# Changing a minibinder against segregation and condensation protein B

The target is segregation and condensation protein B from unclassified Elusimicrobiota.

Target sequence: MELKKIIETLLFITDEPLRTEKIARICEIKDSKRVEEKLEELKYQYDMENRALSVMKIAGGWQMSTRNEYSLWIRKLYQTRLTLRLSNAGLETLSIIAYRQPITRAEIEAIRGVDVIGPLETLIERKLITVVGRKETVGRPILYGTTEEFLRQFGLNSLEDLPKLDTVVSRESIDVIDGKIKAQNAEDPASAPQLFEQSVPRPEKAEEKAGRNSASGAPDAVPLPIAREDGSHADGQAENGEKN

Starting binder: EKITLDQALFPFAYLIFQSREKNPEFEISKEQFEMILKKLEEKKEKYPELYEEGKKLYEKFFS

Folding the sequences together gives this model.
């Protein structure tokens, strides 16, 4: 009879804390003190052996948890699985914000031709964009911009590392493209003066800095959600992890 | 300020391709990569080198 191993298995598989009395019932043991003793032995054993996991008693019962000292690797695991799982609408919206920030919802909608409330909510939930201010025009609409999390996911040190359109198109295509990109570089009325033209002459610089740190935390200017979320997310987080 | 969707999306697609190529931990779903390639294919006369680069990477990582 390996009561301690049974208990260990239950703590591993459960998604919530287990009370000693519940464990005793599952194991068909009348004396819950015996179960408590085994739980304390597990806790001590995990601590003495310096295992990566801990067994601990909390208000809701006993649970198995990861230790804080390994949180960096856990964050890397989840960040890798969270990278760029966006709908078509989300991807298009993010690209517009990345290259035209600071930008209002109405300006994004003018470029996309459709309502963007859903994509904006998803991008905020994924912490890829945030509110960065309000435009000084009638109504003072919210301005959106990318976050430090955006920079970290794409391995960028700054927005200046974003590829320029000239870099990715042929010379002939530049003449066919609406022509405005070069004229706007000289005459941007919003006067975000060099956000788009900063020197990113080649993407190769980005590869050298792929491991660089996006500092910490997103710098949020104003924590203002897009409208009230109705409690549902259009692009759900269900697409994390394994591709399906 | 009037940029087209293409003027934002296609340099951003280049960023995605470079990020995937340079960083083995950067992930993008097969479905999302295919969506980008489809949009590039619709405009491949304007962006032939970007489209071909995307195709090569798609075959490398998803075939």
């Amino acid at each position: 009879m390996e009561l301690k191993k049974i208990i260990e298995t239950l703590l591993f598989i459960t998604d919530e804390p287990l009370r000693t009395e519940k464990i005793a019932r599952i194991c068909e043991i009348k004396d819950s003190k015996r179960v408590e003793e085994k739980l304390e032995e597990l806790k001590y054993q995990y601590d003495m052996e310096n295992r990566a996991l801990s067994v601990m008693k909390i208000a809701g019962g006993w649970q198995m948890s990861t230790r804080n000292e390994y949180s960096l690797w856990i964050r890397k695991l989840y960040q890798t699985r969270l990278t760029l799982r966006l709908s078509n609408a989300g991807l298009e919206t993010l690209s517009i914000i990345a290259y035209r920030q600071p930008i209002t919802r109405a300006e994004i909608e003018a470029i996309r031709g459709v309502d963007v409330i859903g994509p904006l909510e998803t991008l905020i939930e994924r912490k890829l964009i945030t509110v960065v201010g309000r435009k000084e025009t009638v109504g003072r609409p919210i301005l959106y911009g990318t976050t430090e999390e955006f920079l970290r996911q794409f391995g960028l040190n700054s927005l200046e590392d974003l590829p320029k359109l000239d870099t990715v198109v042929s010379r002939e295509s530049i003449d066919v493209i609406d022509g405005k990109i070069k004229a706007q570089n000289a005459e941007d009325p919003a006067s975000a003066p060099q956000l788009f033209e900063q020197s990113v002459p080649r993407p190769e610089k980005a590869e050298e800095k792929a491991g660089r740190n996006s500092a910490s935390g997103a710098p949020d200017a104003v924590p203002l959600p897009i409208a009230r979320e109705d409690g549902s997310h259009a692009d759900g987080q269900a697409e994390n992890g394994e591709k399906n | 300020e009037k940029i087209t969707l293409d003027q934002a999306l296609f340099p951003f697609a280049y960023l995605i391709f470079q990020s995937r190529e340079k960083n083995p931990e950067f992930e993008i779903s097969k479905e999302q990569f295919e969506m980008i390639l489809k949009k590039l294919e619709e405009k491949k006369e304007k962006y032939p080198e970007l489209y071909e680069e995307g195709k090569k990477l798609y075959e490398k990582f998803f075939s």

All structures and binding outcomes here come from computed models of the interface, not from measurements.

1. What does Y14F + I28F do to the starting binder, our first reference? Predicted binding is weaker. Without its hydroxyl, residue 14 in the binder's first helix keeps target Val168 but loses Pro163. The bulkier loop residue Phe28 reaches target Leu91 as the binder shifts and its Ile36 loses that leucine. Crowding is one possible cause.

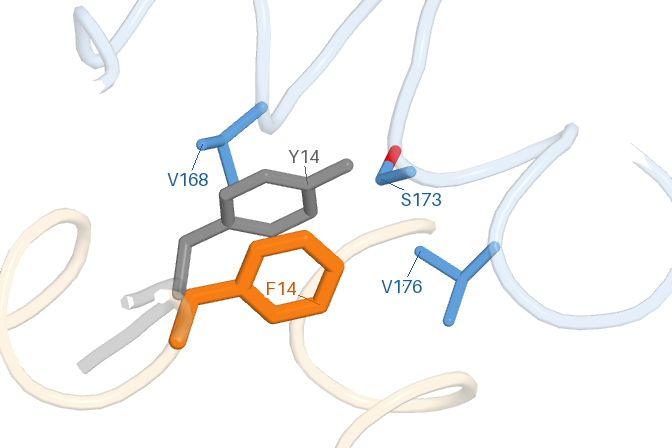
Y14F near target Val168 and Ser173, with the old binder overlaid on the new pose (old side chain gray, new orange, target residues blue). These views use one predicted model apiece and draw its polar contacts as dashes; the discussion ignores those that don't recur across predictions.

2. How does E1Y + F12V fare? Predicted affinity is far lower, and the model cannot place the binder reliably. The binder's terminal Glu1 only grazed the target, whereas its first-helix Phe12 filled a pocket of target Leu91, Leu94, Ser95, Ala98, Tyr99, Phe150 and Phe154. Valine is probably too small for that space.

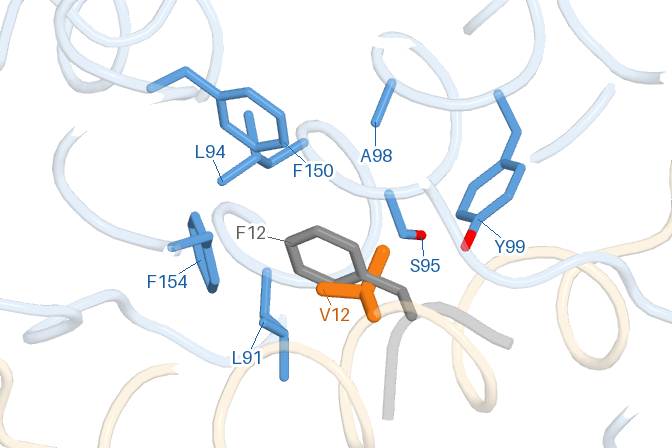
F12V, laid onto the earlier pose, among target Leu91, Tyr99, Phe150 and Phe154.

3. What about Y14K + M35Y? Predicted binding is stronger, and this design becomes the reference. Binder Lys14 still lies against target Pro163 and Val168. In the second helix, Met35 touched target Asn88; Tyr35 also covers Leu91 and hydrogen-bonds to Glu92, which loses its salt bridge to binder Lys39. A ring with a hydroxyl may suit this partly polar patch, though neither change is tested alone.

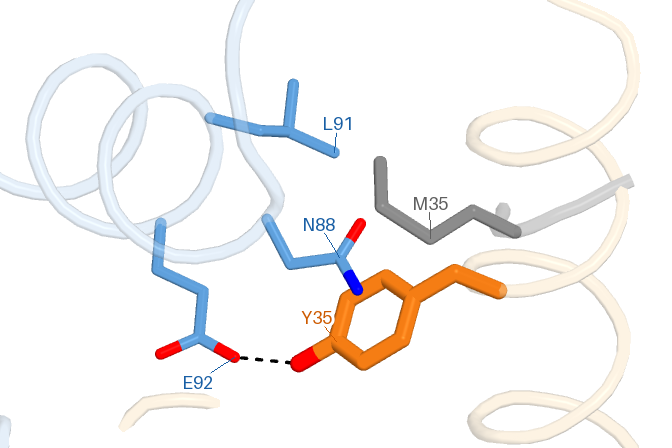
M35Y beside target Asn88, Leu91 and Glu92.

4. What follows from E25R + F26M? The pair is expected to hurt greatly. In the binder's loop, Arg25 gains target Leu82, and Met26 meets target Leu84 and Phe154 as Phe26 did. However, the binder moves, its Leu9 leaving target Leu91 and its Ile16 leaving Leu84. Either the charge reversal or the missing ring could unsettle the loop.

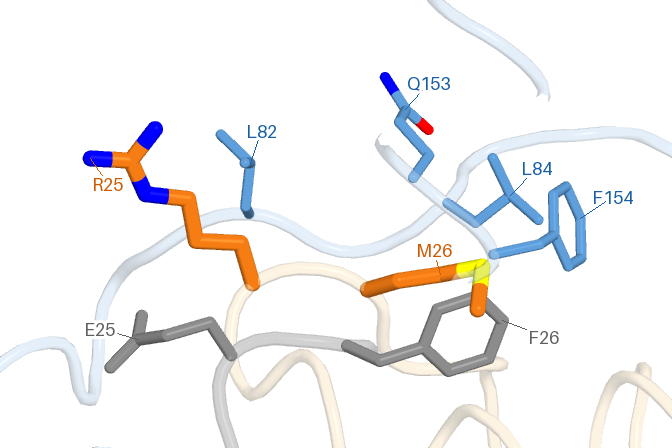
E25R + F26M by target Leu82, Leu84 and Phe154, with the old binder overlaid on the new pose.

5. Does Q32M + E49N make a difference? Predicted affinity is about level. On the binder's second helix, Gln32 hydrogen-bonded to the backbone of target Leu86 and touched Leu91. Met32 trades the bond for nonpolar contact with target Leu84, Leu86 and Leu91, perhaps an even exchange. Binder residue 49 only skims target Ser170 either way.

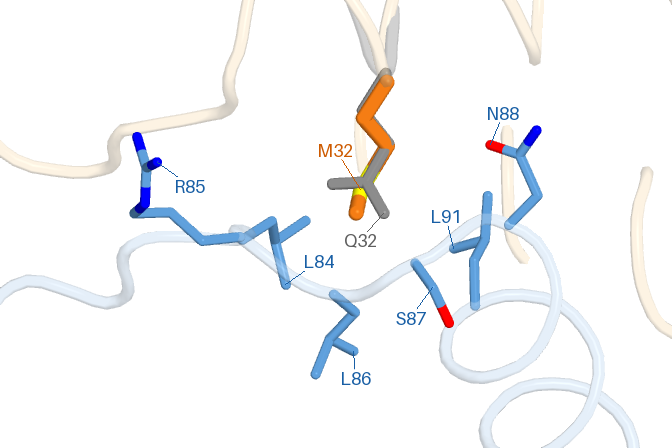
Q32M near target Leu84, Leu86 and Leu91.

6. How does the model judge L15R + S19R? Predicted binding is essentially unchanged. In the first helix, Arg15 keeps leucine's contacts with target Phe154, Leu156 and Pro163, presumably through its carbon stem. It and binder Arg19, replacing a barely engaged serine, add hydrogen bonds to the target backbone from Arg152 to Gly155. These may only repay the cost of taking charged groups out of water.

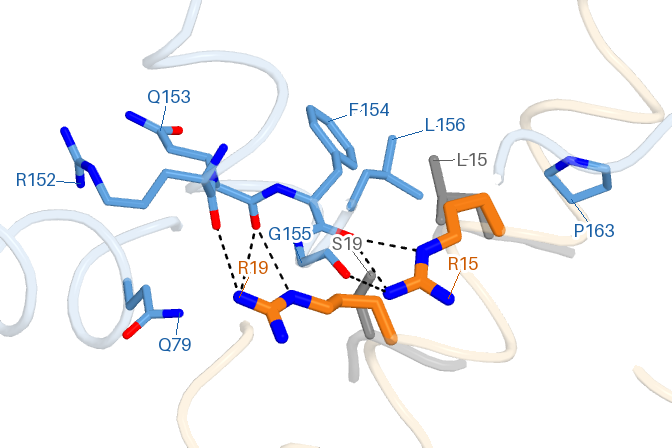
L15R + S19R along target Arg152 to Leu156 and Pro163.

7. What happens with K2A + L15F? This design is much less likely to bind, by the model. Binder residue 2 had no stable contact to lose. Phe15 keeps leucine's partners and adds target Leu162, but binder Phe26 loses target Phe154. A rigid ring may fit poorly where leucine and flexible arginine are accommodated.

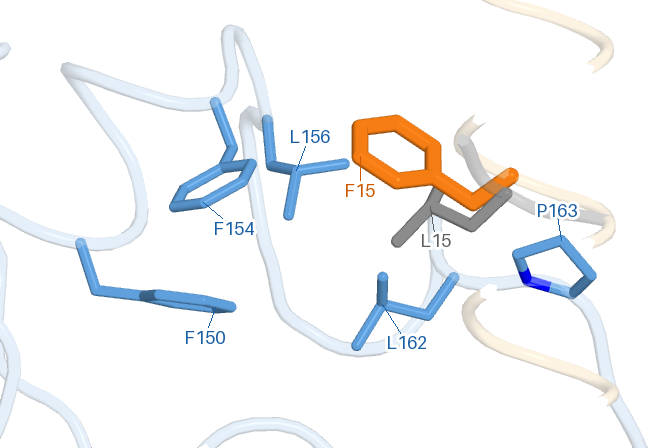
L15F among target Phe154, Leu156, Leu162 and Pro163.

8. Where does S19V + E49Q lead? Predicted affinity hardly moves, although the pose shifts. Binder Val19 rests on target Phe154, which serine only brushed, while residue 49 in the third helix grazes target Glu172 instead of Ser170. Both positions seem peripheral.

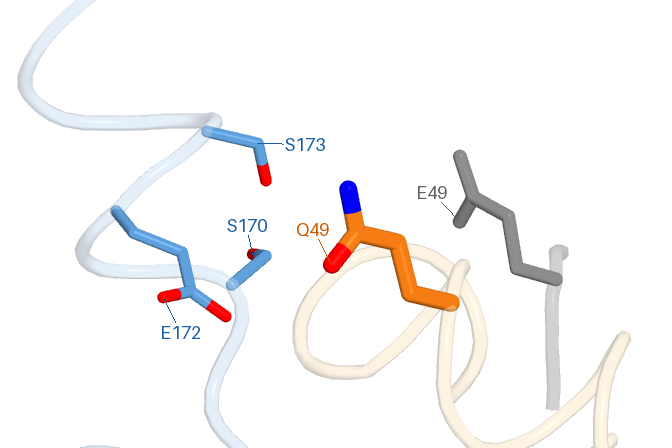
E49Q near target Ser170, Glu172 and Ser173.

9. What is the effect of E1F + L15E? It is computed to be highly unfavorable. Binder Phe1 scarcely reaches target Ala110 and Ile111. Glu15 keeps leucine's neighbors and adds target Leu162, but this puts a carboxylate among nonpolar side chains. Unlike arginine, it finds no backbone hydrogen bonds, so an uncompensated charge is the likely problem.

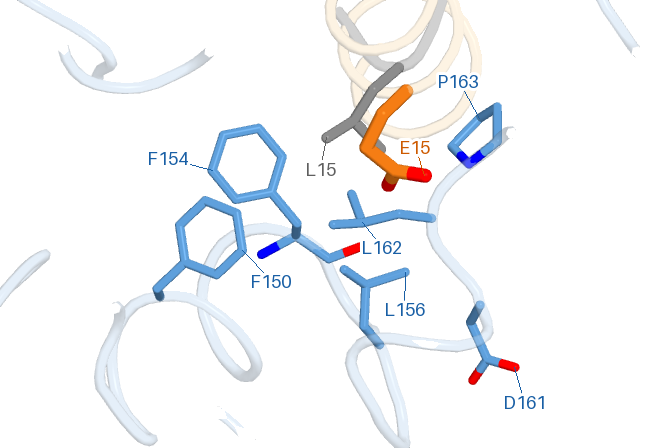
L15E among target Phe154, Leu156, Leu162 and Pro163.

10. How does F12L + E27A compare? Predicted binding is much weaker, and the pose shifts. Binder Leu12 retains target Ser95, Phe150 and Phe154 but loses Leu91, Leu94, Ala98 and Tyr99. As with valine, the pocket seems underfilled. Ala27 in the binder's loop also loses a backbone hydrogen bond to target Leu84, which may contribute.

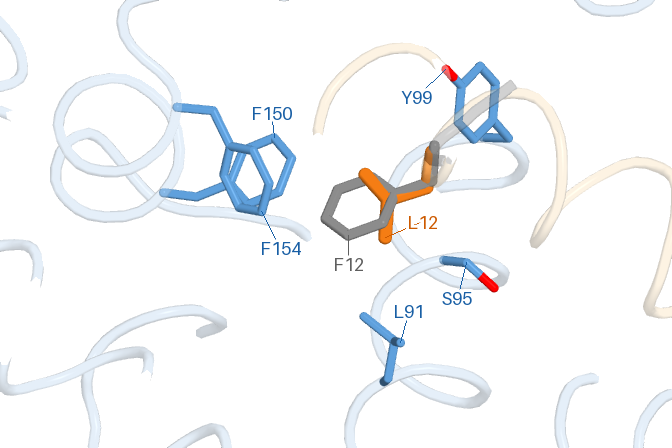
F12L by target Leu91, Tyr99, Phe150 and Phe154, with the old binder overlaid on the new pose.

11. What comes of K14M + Q32E? Predicted affinity is lower. Binder Met14 keeps target Pro163 but loses Val168. Glu32 preserves the hydrogen bond to target Leu86 and adds contact with Leu84 and Arg85, yet binder Leu9 and Phe12 both lose target Leu91. A negative charge may disturb this leucine-rich patch.

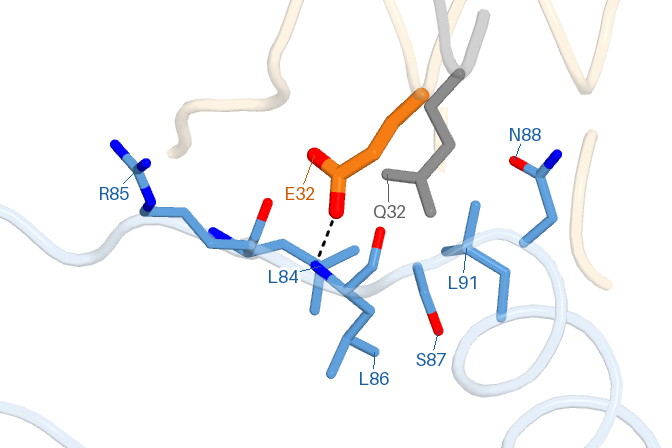
Q32E near target Leu84, Arg85, Leu86 and Leu91.

12. What does N23Y + Q32L bring? The design is more likely to bind, by the model, and becomes the reference. In the binder's loop, Asn23 had little contact; Tyr23 lies on target Leu72 and Arg75 and hydrogen-bonds to Ser71. Binder Glu25 gains a salt bridge to that arginine. Leu32 exchanges glutamine's hydrogen bond for packing against target Leu84, Leu86 and Leu91. Methionine made those contacts without a predicted gain, so the loop or leucine's shape may be responsible.

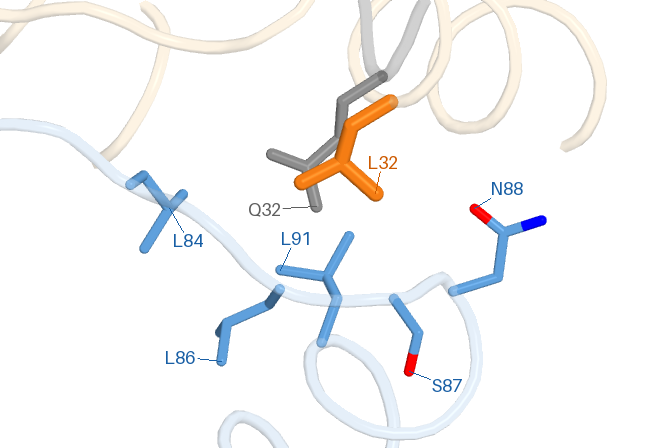
Q32L beside target Leu84, Leu86 and Leu91.

13. And L9S + E27G? The pair is expected to hurt badly, and the binder shifts. Its first-helix Leu9 covered target Leu91, which small, polar serine does not. Binder Glu27 formed a salt bridge with target Arg81, touched Thr83 and made backbone hydrogen bonds with Leu82 and Leu84. Flexible glycine keeps only the Leu84 bond. Either loss could matter.

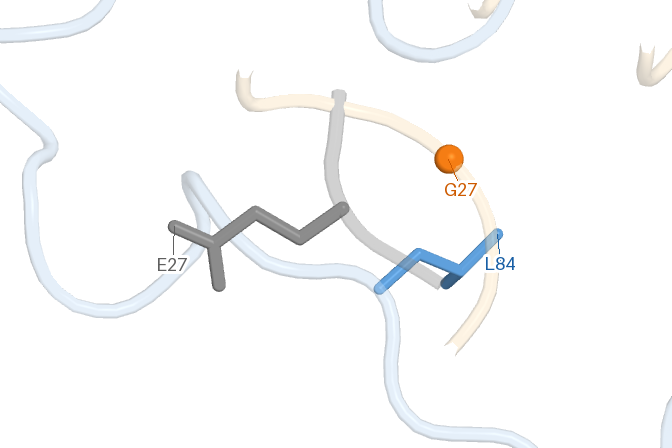
E27G by target Leu84, with the old binder overlaid on the new pose.

14. What does restoring two starting residues, K14Y + Y35M, do? Predicted binding stays about the same. Binder Met35 touches target Ser87 and Asn88 but loses the Glu92 hydrogen bond, while Tyr14 adds target Thr167 and Ile177 to Pro163 and Val168. These effects may cancel, so the pair's earlier predicted advantage is uncertain or depends on context. The reference keeps Lys14 and Tyr35.

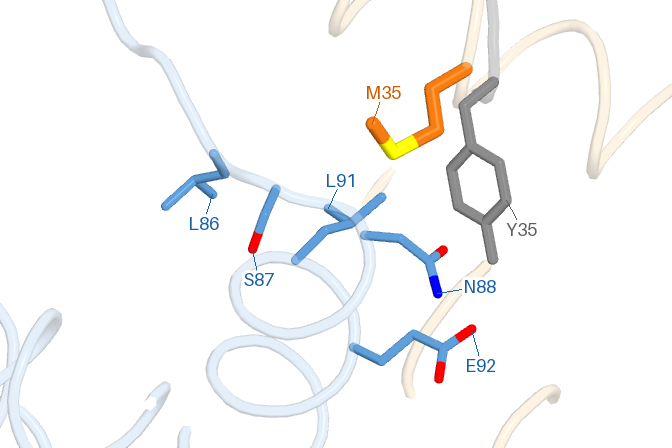
Y35M near target Ser87, Asn88 and Glu92.

15. How does K2W + I16F turn out? It is computed to be strongly unfavorable. Near the binder's terminus, Trp2 meets target Ser191 where lysine met Ala110. In the first helix, Ile16 touched target Leu84; Phe16 also reaches Leu91 and Phe154, while binder Leu32 loses Leu84. The ring may crowd its neighbors, though the contacts do not clearly explain so large a drop.

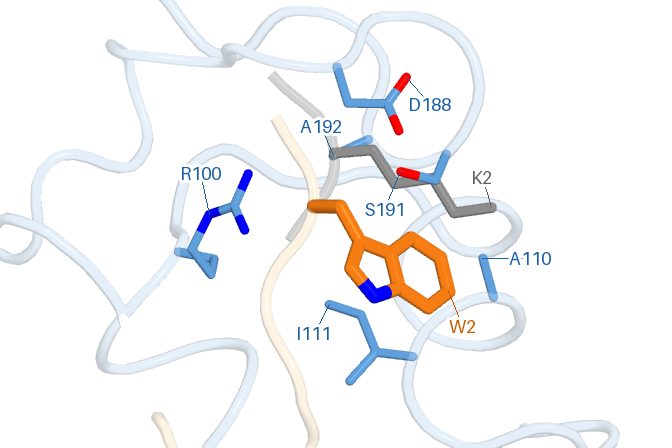
K2W near target Arg100, Ala110 and Ser191.

16. What results from I3W + L32E? Predicted binding is weaker. Binder Trp3 extends isoleucine's contact with target Arg100 to Tyr99, Ile111 and Leu195. Glu32 trades packing on target Leu86 for hydrogen bonds to the Arg85 and Leu86 backbone. Once again binder Leu9 and Phe12 lose target Leu91, and the repetition casts suspicion on glutamate.

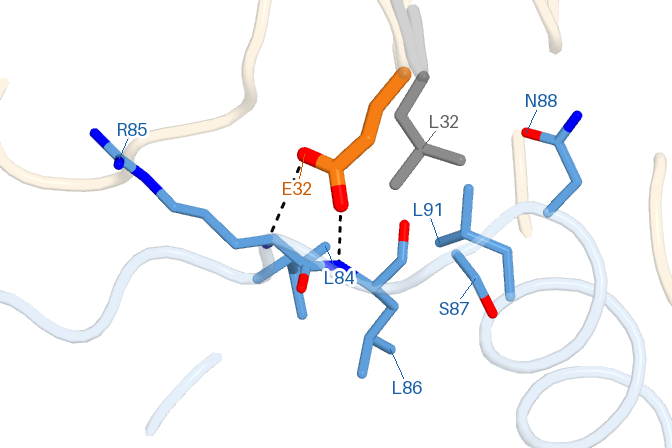
L32E near target Arg85, Leu86 and Leu91.

17. Does Y23F + E27D alter the picture? Predicted affinity is much the same. Binder Phe23 loses target Ser71 and Leu72 but stays on Arg75 and gains Gly155. The shorter Asp27 gives up the salt bridge to target Arg81 while keeping its backbone bonds to Leu82 and Leu84. The hydroxyl and the salt bridge therefore look dispensable.

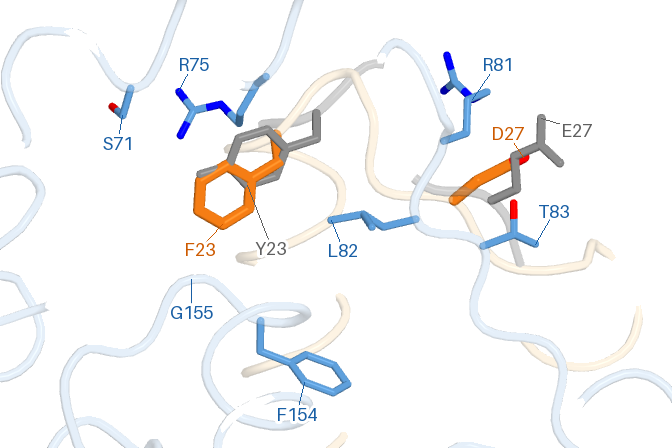
Y23F + E27D with target Ser71, Arg75, Arg81 and Leu82.

The best design overall is design 12, carrying Y14K + N23Y + Q32L + M35Y. Its interface is modelled with confidence, and its predicted binding is much stronger than that of the starting binder.

Final sequence: EKITLDQALFPFAKLIFQSREKYPEFEISKELFEYILKKLEEKKEKYPELYEEGKKLYEKFFS

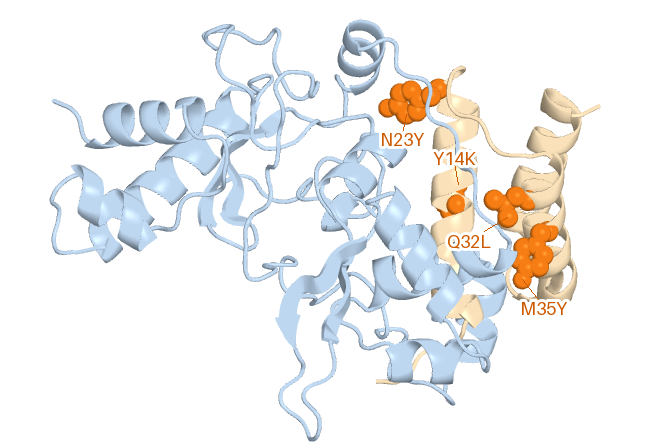
The final complex, with the target pale blue, the binder pale orange and side chains that differ from the start as orange spheres.

What does this target want? Since changes came in pairs, each preference is an inference. The predictions favor a nonpolar core built on binder Phe12, in the pocket lined by target Leu91, Tyr99, Phe150 and Phe154. Around it they favor keeping binder Leu9, Leu15, Ile16 and Phe26, with leucine at 32 against the target's leucine patch. Arginine at 15 is tolerated, at least alongside Arg19.

In the binder's loop, they favor an aromatic ring at 23 against target Arg75, glutamate at 25, and glutamate or aspartate at 27 with its backbone paired to target Leu82 and Leu84. Binder positions 14 and 35 accept lysine with tyrosine or tyrosine with methionine, while 19 and 49 appear permissive.

The predictions disfavor smaller side chains at binder positions 9 and 12, phenylalanine at 15, 16 or 28, glutamate at 15 or 32, and alanine or glycine at 27. Added contacts seem to offer little when they disturb the packing around target Leu84, Leu91 and Phe154.